Q: What surface does this nanobody cover on its target, a Streptomyces killer toxin-like beta/gamma crystallin domain-containing protein from Sordariomycetes?

A: A hydrophobic helical patch and neighboring strands, bordered by loops with charged residues. Everything here, structures and outcomes alike, comes from prediction, and real binding may differ.

Q: The target sequence is: MVRITAASVLAVAATYLQSVSAIKEIDLFSCFGDTQVGINKYFSLGTRAPTDSRVIFRCWADAGETNIDVGNVVTYNSGNNAGFLEYEPGDGWLYRHNFGKNVWNNTRNGKGWGAVVKIHIN

The starting nanobody, numbered sequentially rather than by an antibody scheme, is: QVQLVESGGGLVQAGGSLRLSCAASGRTFSIVAMGWFRQAPGKEREFVAAIVVFIPYTYYADSVKGRFTISRDNAKNTVYLQMNSLKPEDTAVYYCAAIDVTEVGDGFVVKIYWGQGTQVTVSS

Structure prediction before any mutation:
């Protein structure tokens, strides 16, 4: 039987707590609550339905990583966050795109992102 | 310009139900989401629920999950809040809100429209 010291218990608990993701999707009113300031604060994905010209944003708060399934992504904003997203643009491959803070309306040079399947906020 | 008119508020006993309605009129073509907020006396306005206009995404405050349901009639530009299992803590003026998002140049203009509110009072 292996002895478990107080330091060993704390180290395991600390590692476990560091792996817990806080990232959460938030509603659009919370995202845009201070007019356009919310776009400058939160990570967001802009999507466009095939039959509608409007862009719908989905927004995430807090640090962490989550798998998602958001199709028809035309743009992202990083807000006040750095991290990465993973996307499938439709060529059969999965890509990772790293971003820094204060990225505004990145459309991948007008090509869009296709499906975004993971986001990570540092 | 968009106008929002709430209805369906009133007095109800704890455990009861109410259905709020909010009709949007005017230039509604760039509205992308509608939702409900509430404000009790002496408190700040707080989010209750929201729905995206043409994709079935809904959002709820933790305090109302499982009790409230937001829905929309696309043909009528009307959003509904079905409030079940009401508690005295749900007593507030309920405001409808709508988000207008318009592309301008290489960016977006966001405007939020508010209704005038409808009183919900839940007695014990």
């Amino acid at each position: 039987m292996v002895r478990i010291t107080a330091a060993s218990v704390l180290a395991v608990a600390a590692t476990y707590l560091q792996s817990v993701s806080a990232i959460k999707e938030i509603d659009l009113f919370s995202c845009f609550g201070d007019t356009q300031v919310g776009i400058n604060k939160y990570f967001s994905l802009g999507t466009r339905a095939p039959t509608d010209s409007r862009v719908i944003f989905r927004c995430w708060a807090d640090a962490g990583e989550t798998n998602i399934d958001v199709g028809n992504v035309v743009t992202y904003n990083s807000g006040n966050n750095a991290g990465f997203l993973e996307y499938e643009p439709g060529d059969g491959w999965l890509y990772r795109h790293n971003f820094g803070k204060n990225v505004w309306n990145n459309t991948r040079n007008g090509k869009g992102w296709g499906a975004v399947v993971k986001i990570h906020i540092n | 310009q968009v106008q929002l008119v709430e209805s369906g508020g009133g007095l109800v006993q704890a455990g009861g139900s109410l259905r709020l309605s909010c009709a949007a009129s005017g230039r509604t073509f760039s509205i992308v989401a509608m939702g409900w907020f509430r404000q009790a006396p002496g408190k700040e306005r707080e989010f209750v629920a929201a729905i995206v206009v043409f994709i079935p995404y809904t959002y709820y405050a933790d305090s109302v999950k499982g009790r409230f349901t937001i829905s929309r009639d696309n043909a009528k530009n009307t959003v509904y809040l079905q409030m079940n299992s009401l508690k005295p803590e749900d007593t507030a003026v309920y405001y409808c809100a709508a988000i207008d998002v318009t592309e301008v140049g290489d960016g977006f203009v966001v405007k939020i429209y508010w209704g005038q509110g409808t009183q919900v009072t839940v007695s014990s």

How do they meet?

A: Binder F37, A50, A97, I99 and I112 surround target F29, while binder F108 in CDR3 lies against target V55, F57 and N105. Binder Y59 in CDR2 hydrogen-bonds to target E25, binder E103 forms a salt bridge with target R48, and the CDR1 backbone hydrogen-bonds to target R54.

Q: Each mutant is compared with the template, the best design so far. What does Y57R/V110I do?

A: It ranks better and becomes the template. In CDR3, isoleucine keeps valine's contact with target F32 and extends to G38 and I39. In CDR2, arginine rests against target R58, which tyrosine only grazed, despite their like charges. Added packing may explain the gain, but neither mutation can be credited alone.

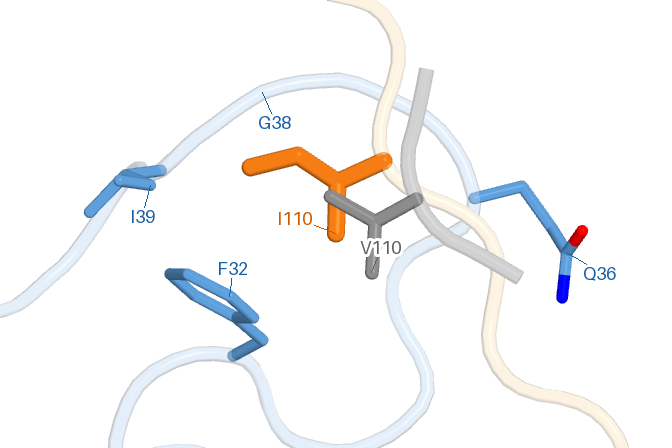
V110I beside target F32, G38 and I39, with the old side chain gray, the new one orange and target residues blue. The close-ups each come from a single predicted structure, whose polar contacts are dashed; a bond that most other predictions lack is treated as absent in the text.

Q: What about F108V/I110L?

A: This mutant ranks worse. The binder's F108 ring spans target V55, F57, W104 and N105, whereas valine reaches only F57. Leucine keeps target F32 but trades G38 and I39 for W104. A new contact between binder E103 and target V55 apparently cannot make up for the lost coverage.

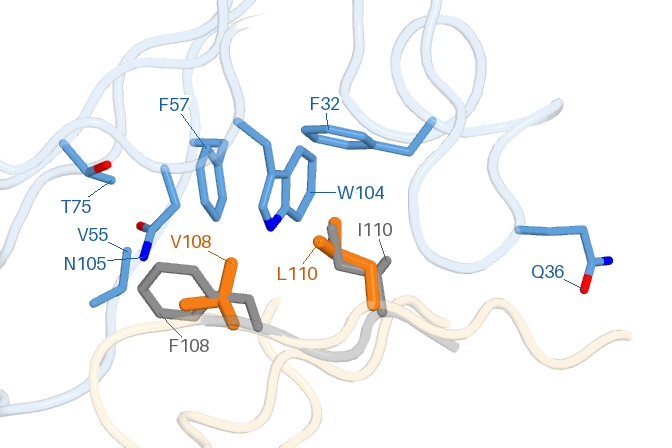
F108V/I110L with target F32, V55, F57, W104 and N105.

Q: And V53E/I55M, in CDR2?

A: The ranking is about the same, so the template stays. Both original residues only skim the target. Glutamate remains marginal near target R54, while methionine settles against target I56. Binder R57 gains a salt bridge to target E25 and binder I110 loses target I39, with no net benefit.

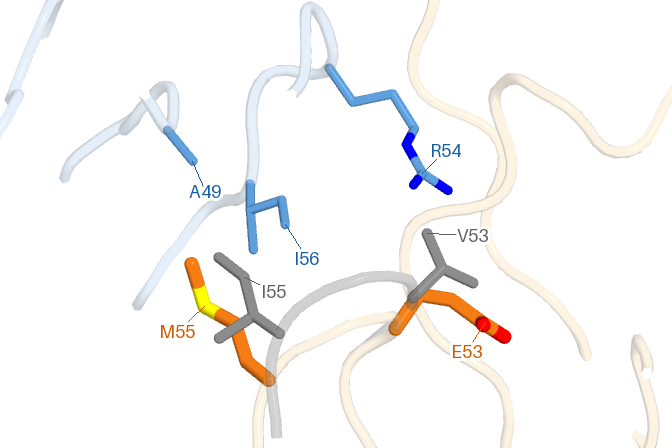
V53E/I55M near target A49, R54 and I56.

Q: How does Y59L/F108Y fare?

A: It ranks worse. Leucine at 59 keeps target D27 but gives up I26 and the hydrogen bond to E25. Tyrosine at 108 holds target V55 and F57 but loses W104 and N105, perhaps because its hydroxyl fits poorly. Either mutation could be responsible.

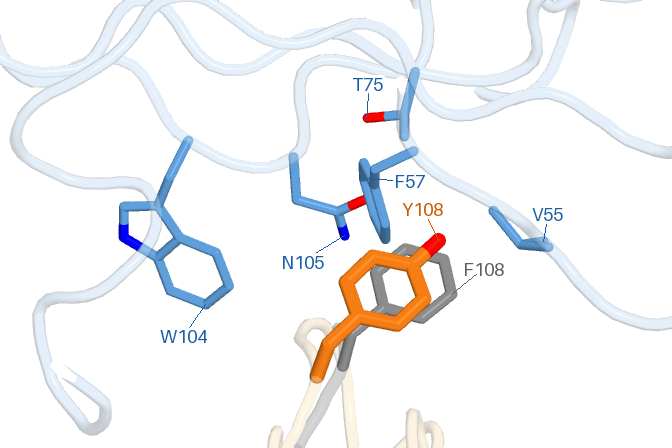
F108Y with target V55, F57, W104 and N105.

Q: What happens with F54W?

A: The ranking hardly moves. In CDR2, phenylalanine touches target D52 and R54, and tryptophan keeps only R54. A larger ring seems to offer nothing against this charged loop.

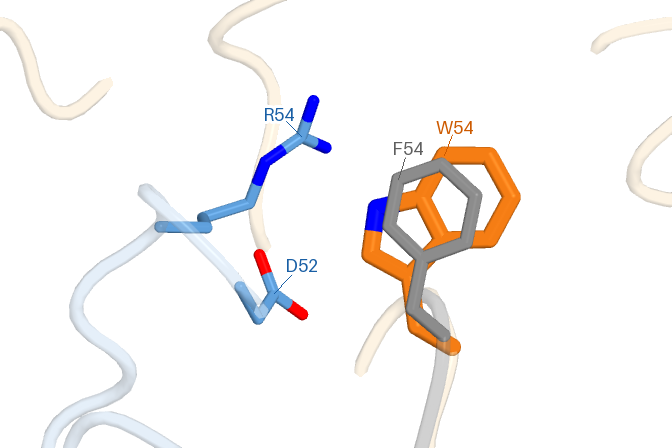
F54W beside target D52 and R54.

Q: And A50W/K111T?

A: That pair ranks worse. Tryptophan in CDR2 keeps alanine's contact with target F29 and adds D27, while CDR3 position 111 has no lasting contact with either side chain. The added contact doesn't explain the drop. Tryptophan may crowd the space around target F29, though an indirect effect of K111T is possible.

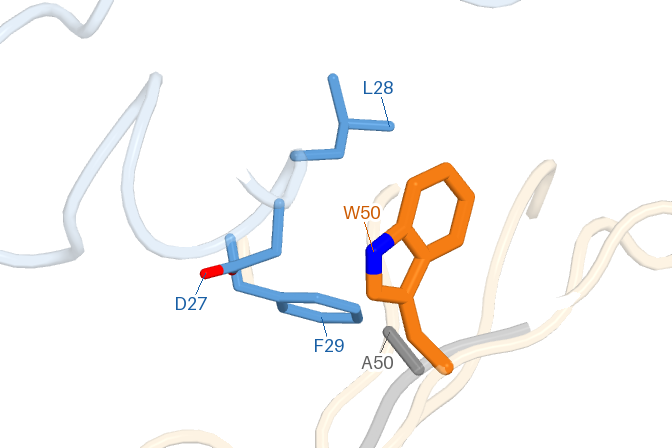
A50W against target D27, L28 and F29.

Q: What comes of R57S/Y59V?

A: It ranks worse than the template. Serine no longer reaches target R58, and valine loses tyrosine's hold on target E25, I26 and D27, including the hydrogen bond. Both side chains are probably too short to keep this part of CDR2 engaged.

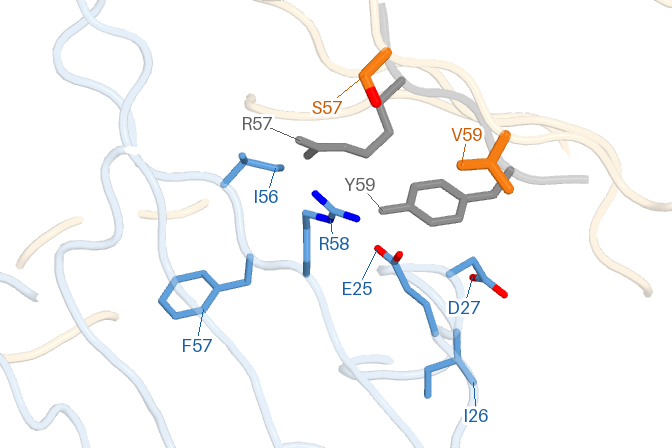
R57S/Y59V with target E25, I26, D27 and R58.

Q: What does F108R do by itself?

A: Alone, it ranks worse. Arginine still touches target F57 and makes a hydrogen bond to N105, but leaves V55 and W104. Binder V32 also loses target R54, and binder I110 loses target I39. A flexible, charged chain looks like a poor substitute for a ring on this largely hydrophobic patch.

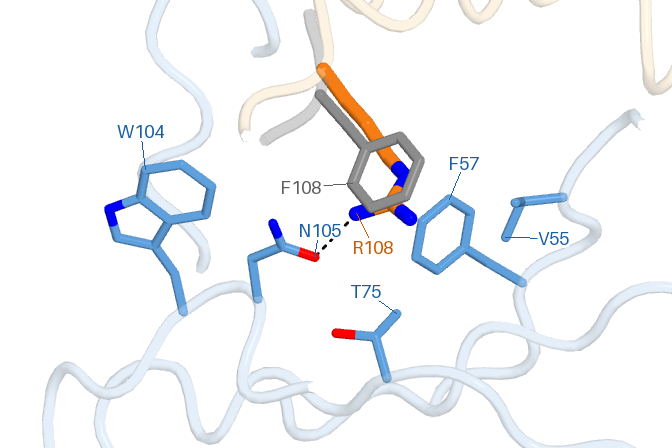
F108R among target V55, F57, W104 and N105.

Q: How about Y59W/F108L?

A: This mutant ranks worse, and the nanobody shifts on the target. Tryptophan retains target I26 and D27 but loses the hydrogen bond that tyrosine's hydroxyl can offer E25. Leucine retains target F57, W104 and N105 but misses V55. Keeping aromatic or hydrophobic character seems insufficient, though the shift makes the cause hard to place.

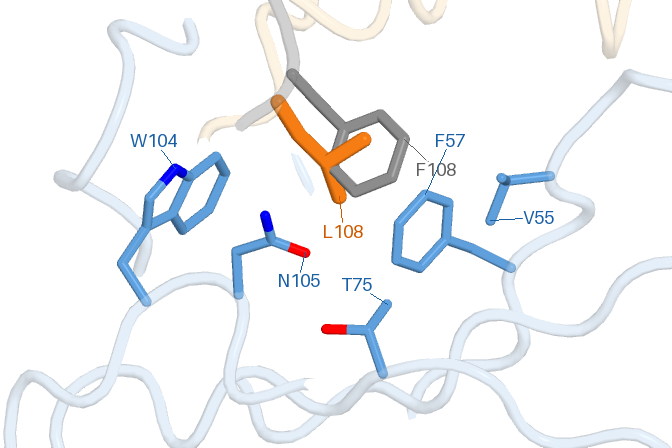
F108L with target V55, F57, W104 and N105.

Q: And F108H/I110V?

A: The pair ranks worse. Histidine, a smaller and more polar ring, keeps target V55 and F57 but not W104 or N105. Valine keeps target F32 and withdraws from G38 and I39. Both mutations shrink CDR3's footprint, which plausibly accounts for the result.

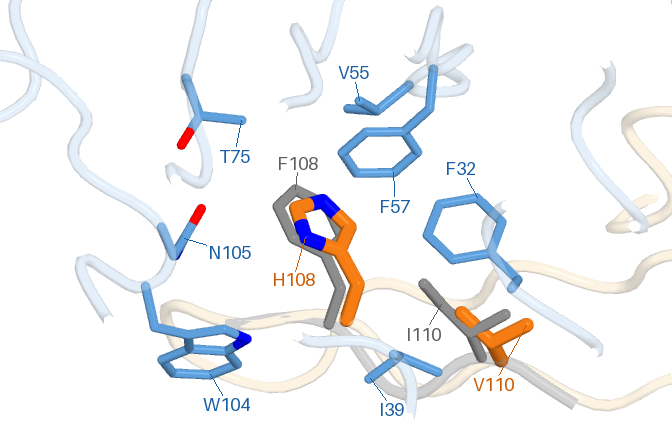
F108H/I110V with target F32, I39, V55, F57, W104 and N105.

Q: What is the result of R57I/I110R?

A: It is about level with the template and is not kept. Isoleucine at 57 still contacts target R58, without the like charge. Arginine at 110 keeps target F32, exchanges G38 and I39 for D34 and V37, and hydrogen-bonds to the backbone of F32, G33 and D34. Both positions may tolerate varied chemistry, or the effects may cancel.

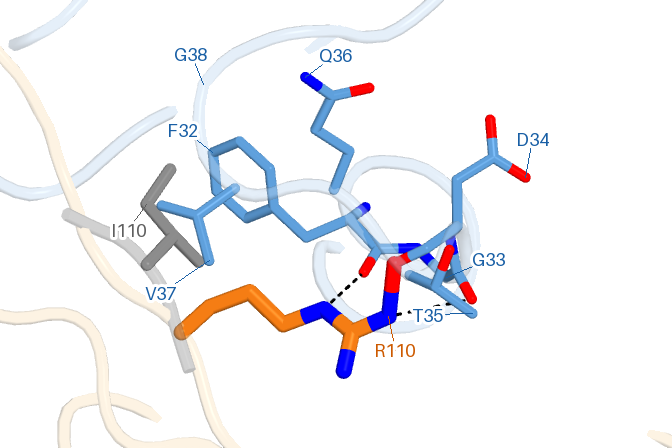
I110R along target F32, G33, D34 and V37.

Q: What about I31V/F54A?

A: It ranks better, giving a new template. In CDR1, valine preserves the hydrogen bond to target R54, which comes from the backbone and needs no particular side chain. Alanine only brushes target D52 and R54, where phenylalanine lay against them, and binder I110 loses target I39. These contacts don't explain the gain or show which mutation supplies it.

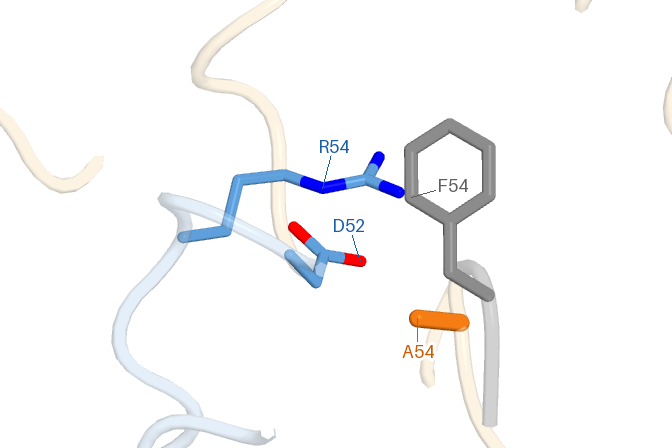
F54A near target D52 and R54.

Q: How does I99M do?

A: This CDR3 mutation ranks better and is carried forward. In the template, isoleucine touches target L28 and F29, while methionine also reaches F32. Binder A33 gains contact with target L28 and F29 too. A longer, unbranched hydrophobic chain probably molds more closely to the helical patch.

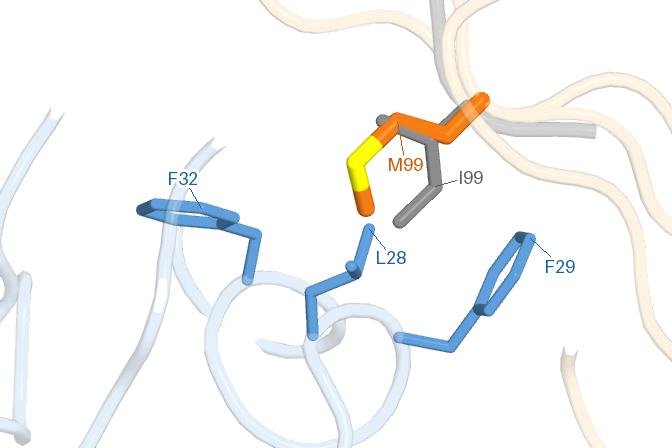
I99M against target L28, F29 and F32.

Q: And S30N, in CDR1?

A: The ranking is essentially unchanged, and the template stands. Serine and asparagine both only graze target R54, so this polar swap seems to have little to act on.

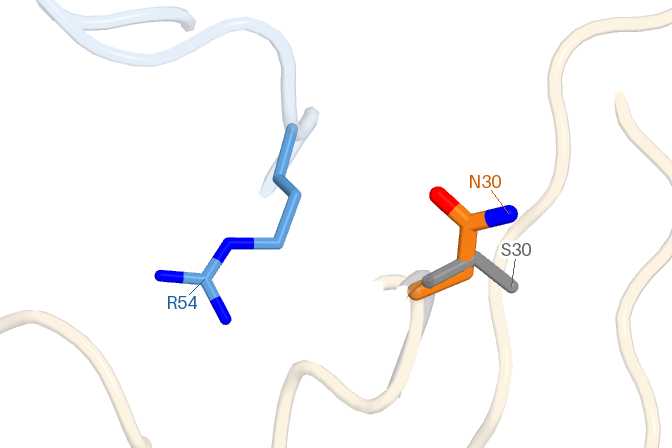
S30N near target R54.

Q: What does T28I bring?

A: It ranks about the same and is left out. Neither side chain at this CDR1 position stays in contact with the target, so the added hydrophobic surface finds no partner.

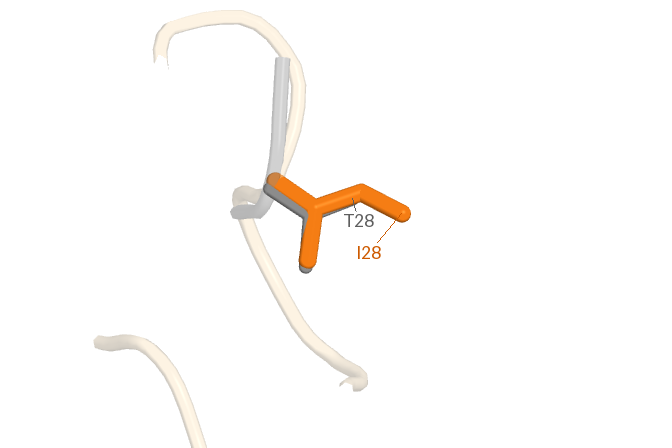
T28I, with no target residue close enough to draw.

Q: And the binder mutation F29S?

A: It makes no real difference to the ranking and is not adopted. Unlike its namesake on the target, binder F29 is peripheral. Like serine, it has only glancing contact with target R54, so its ring appears dispensable there.

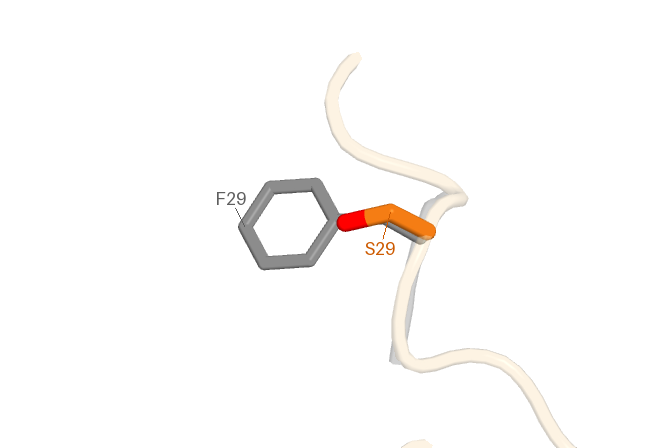
Binder F29S, with no target residue near enough to show.

Q: Which design is best overall?

A: The one carrying I31V/F54A/Y57R/I99M/V110I. It ranks far better than the start, and its predicted interface is moderately confident.

Its sequence is: QVQLVESGGGLVQAGGSLRLSCAASGRTFSVVAMGWFRQAPGKEREFVAAIVVAIPRTYYADSVKGRFTISRDNAKNTVYLQMNSLKPEDTAVYYCAAMDVTEVGDGFVIKIYWGQGTQVTVSS

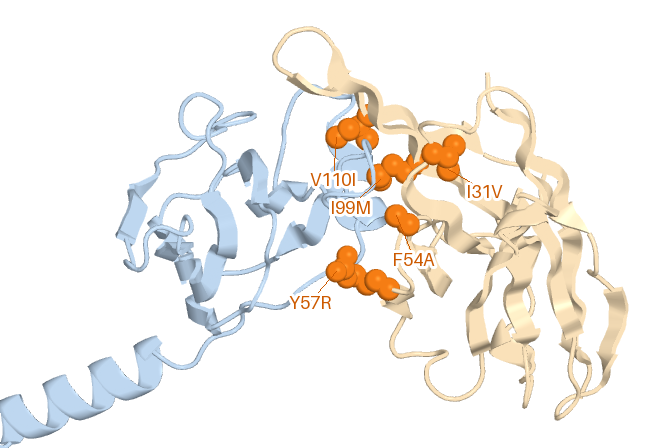
The final complex, target pale blue and binder pale orange, with side chains that differ from the start as orange spheres.

Q: What does this target want from a binder?

A: The predictions favor a close hydrophobic fit around target L28, F29 and F32. Binder A33, F37, A50, A97, I110 and I112 line that patch, with methionine preferred over isoleucine at 99.

They also favor phenylalanine at binder 108, against target V55, F57, T75 and N105, and tyrosine at binder 59, hydrogen-bonded to target E25. Every mutant altering either ranks worse, although only F108R isolates the effect. The final design also keeps binder E103 paired with target R48, and backbone hydrogen bonds from binder V31 to target R54 and from binder D106 to target N105.

Binder positions 57 and 110 appear more flexible in their chemistry, 54 needs no ring, and the swaps at 28 to 30 matter little. The changes to avoid are replacing binder F108 or Y59 and, more tentatively, adding bulk at binder 50, beside target F29.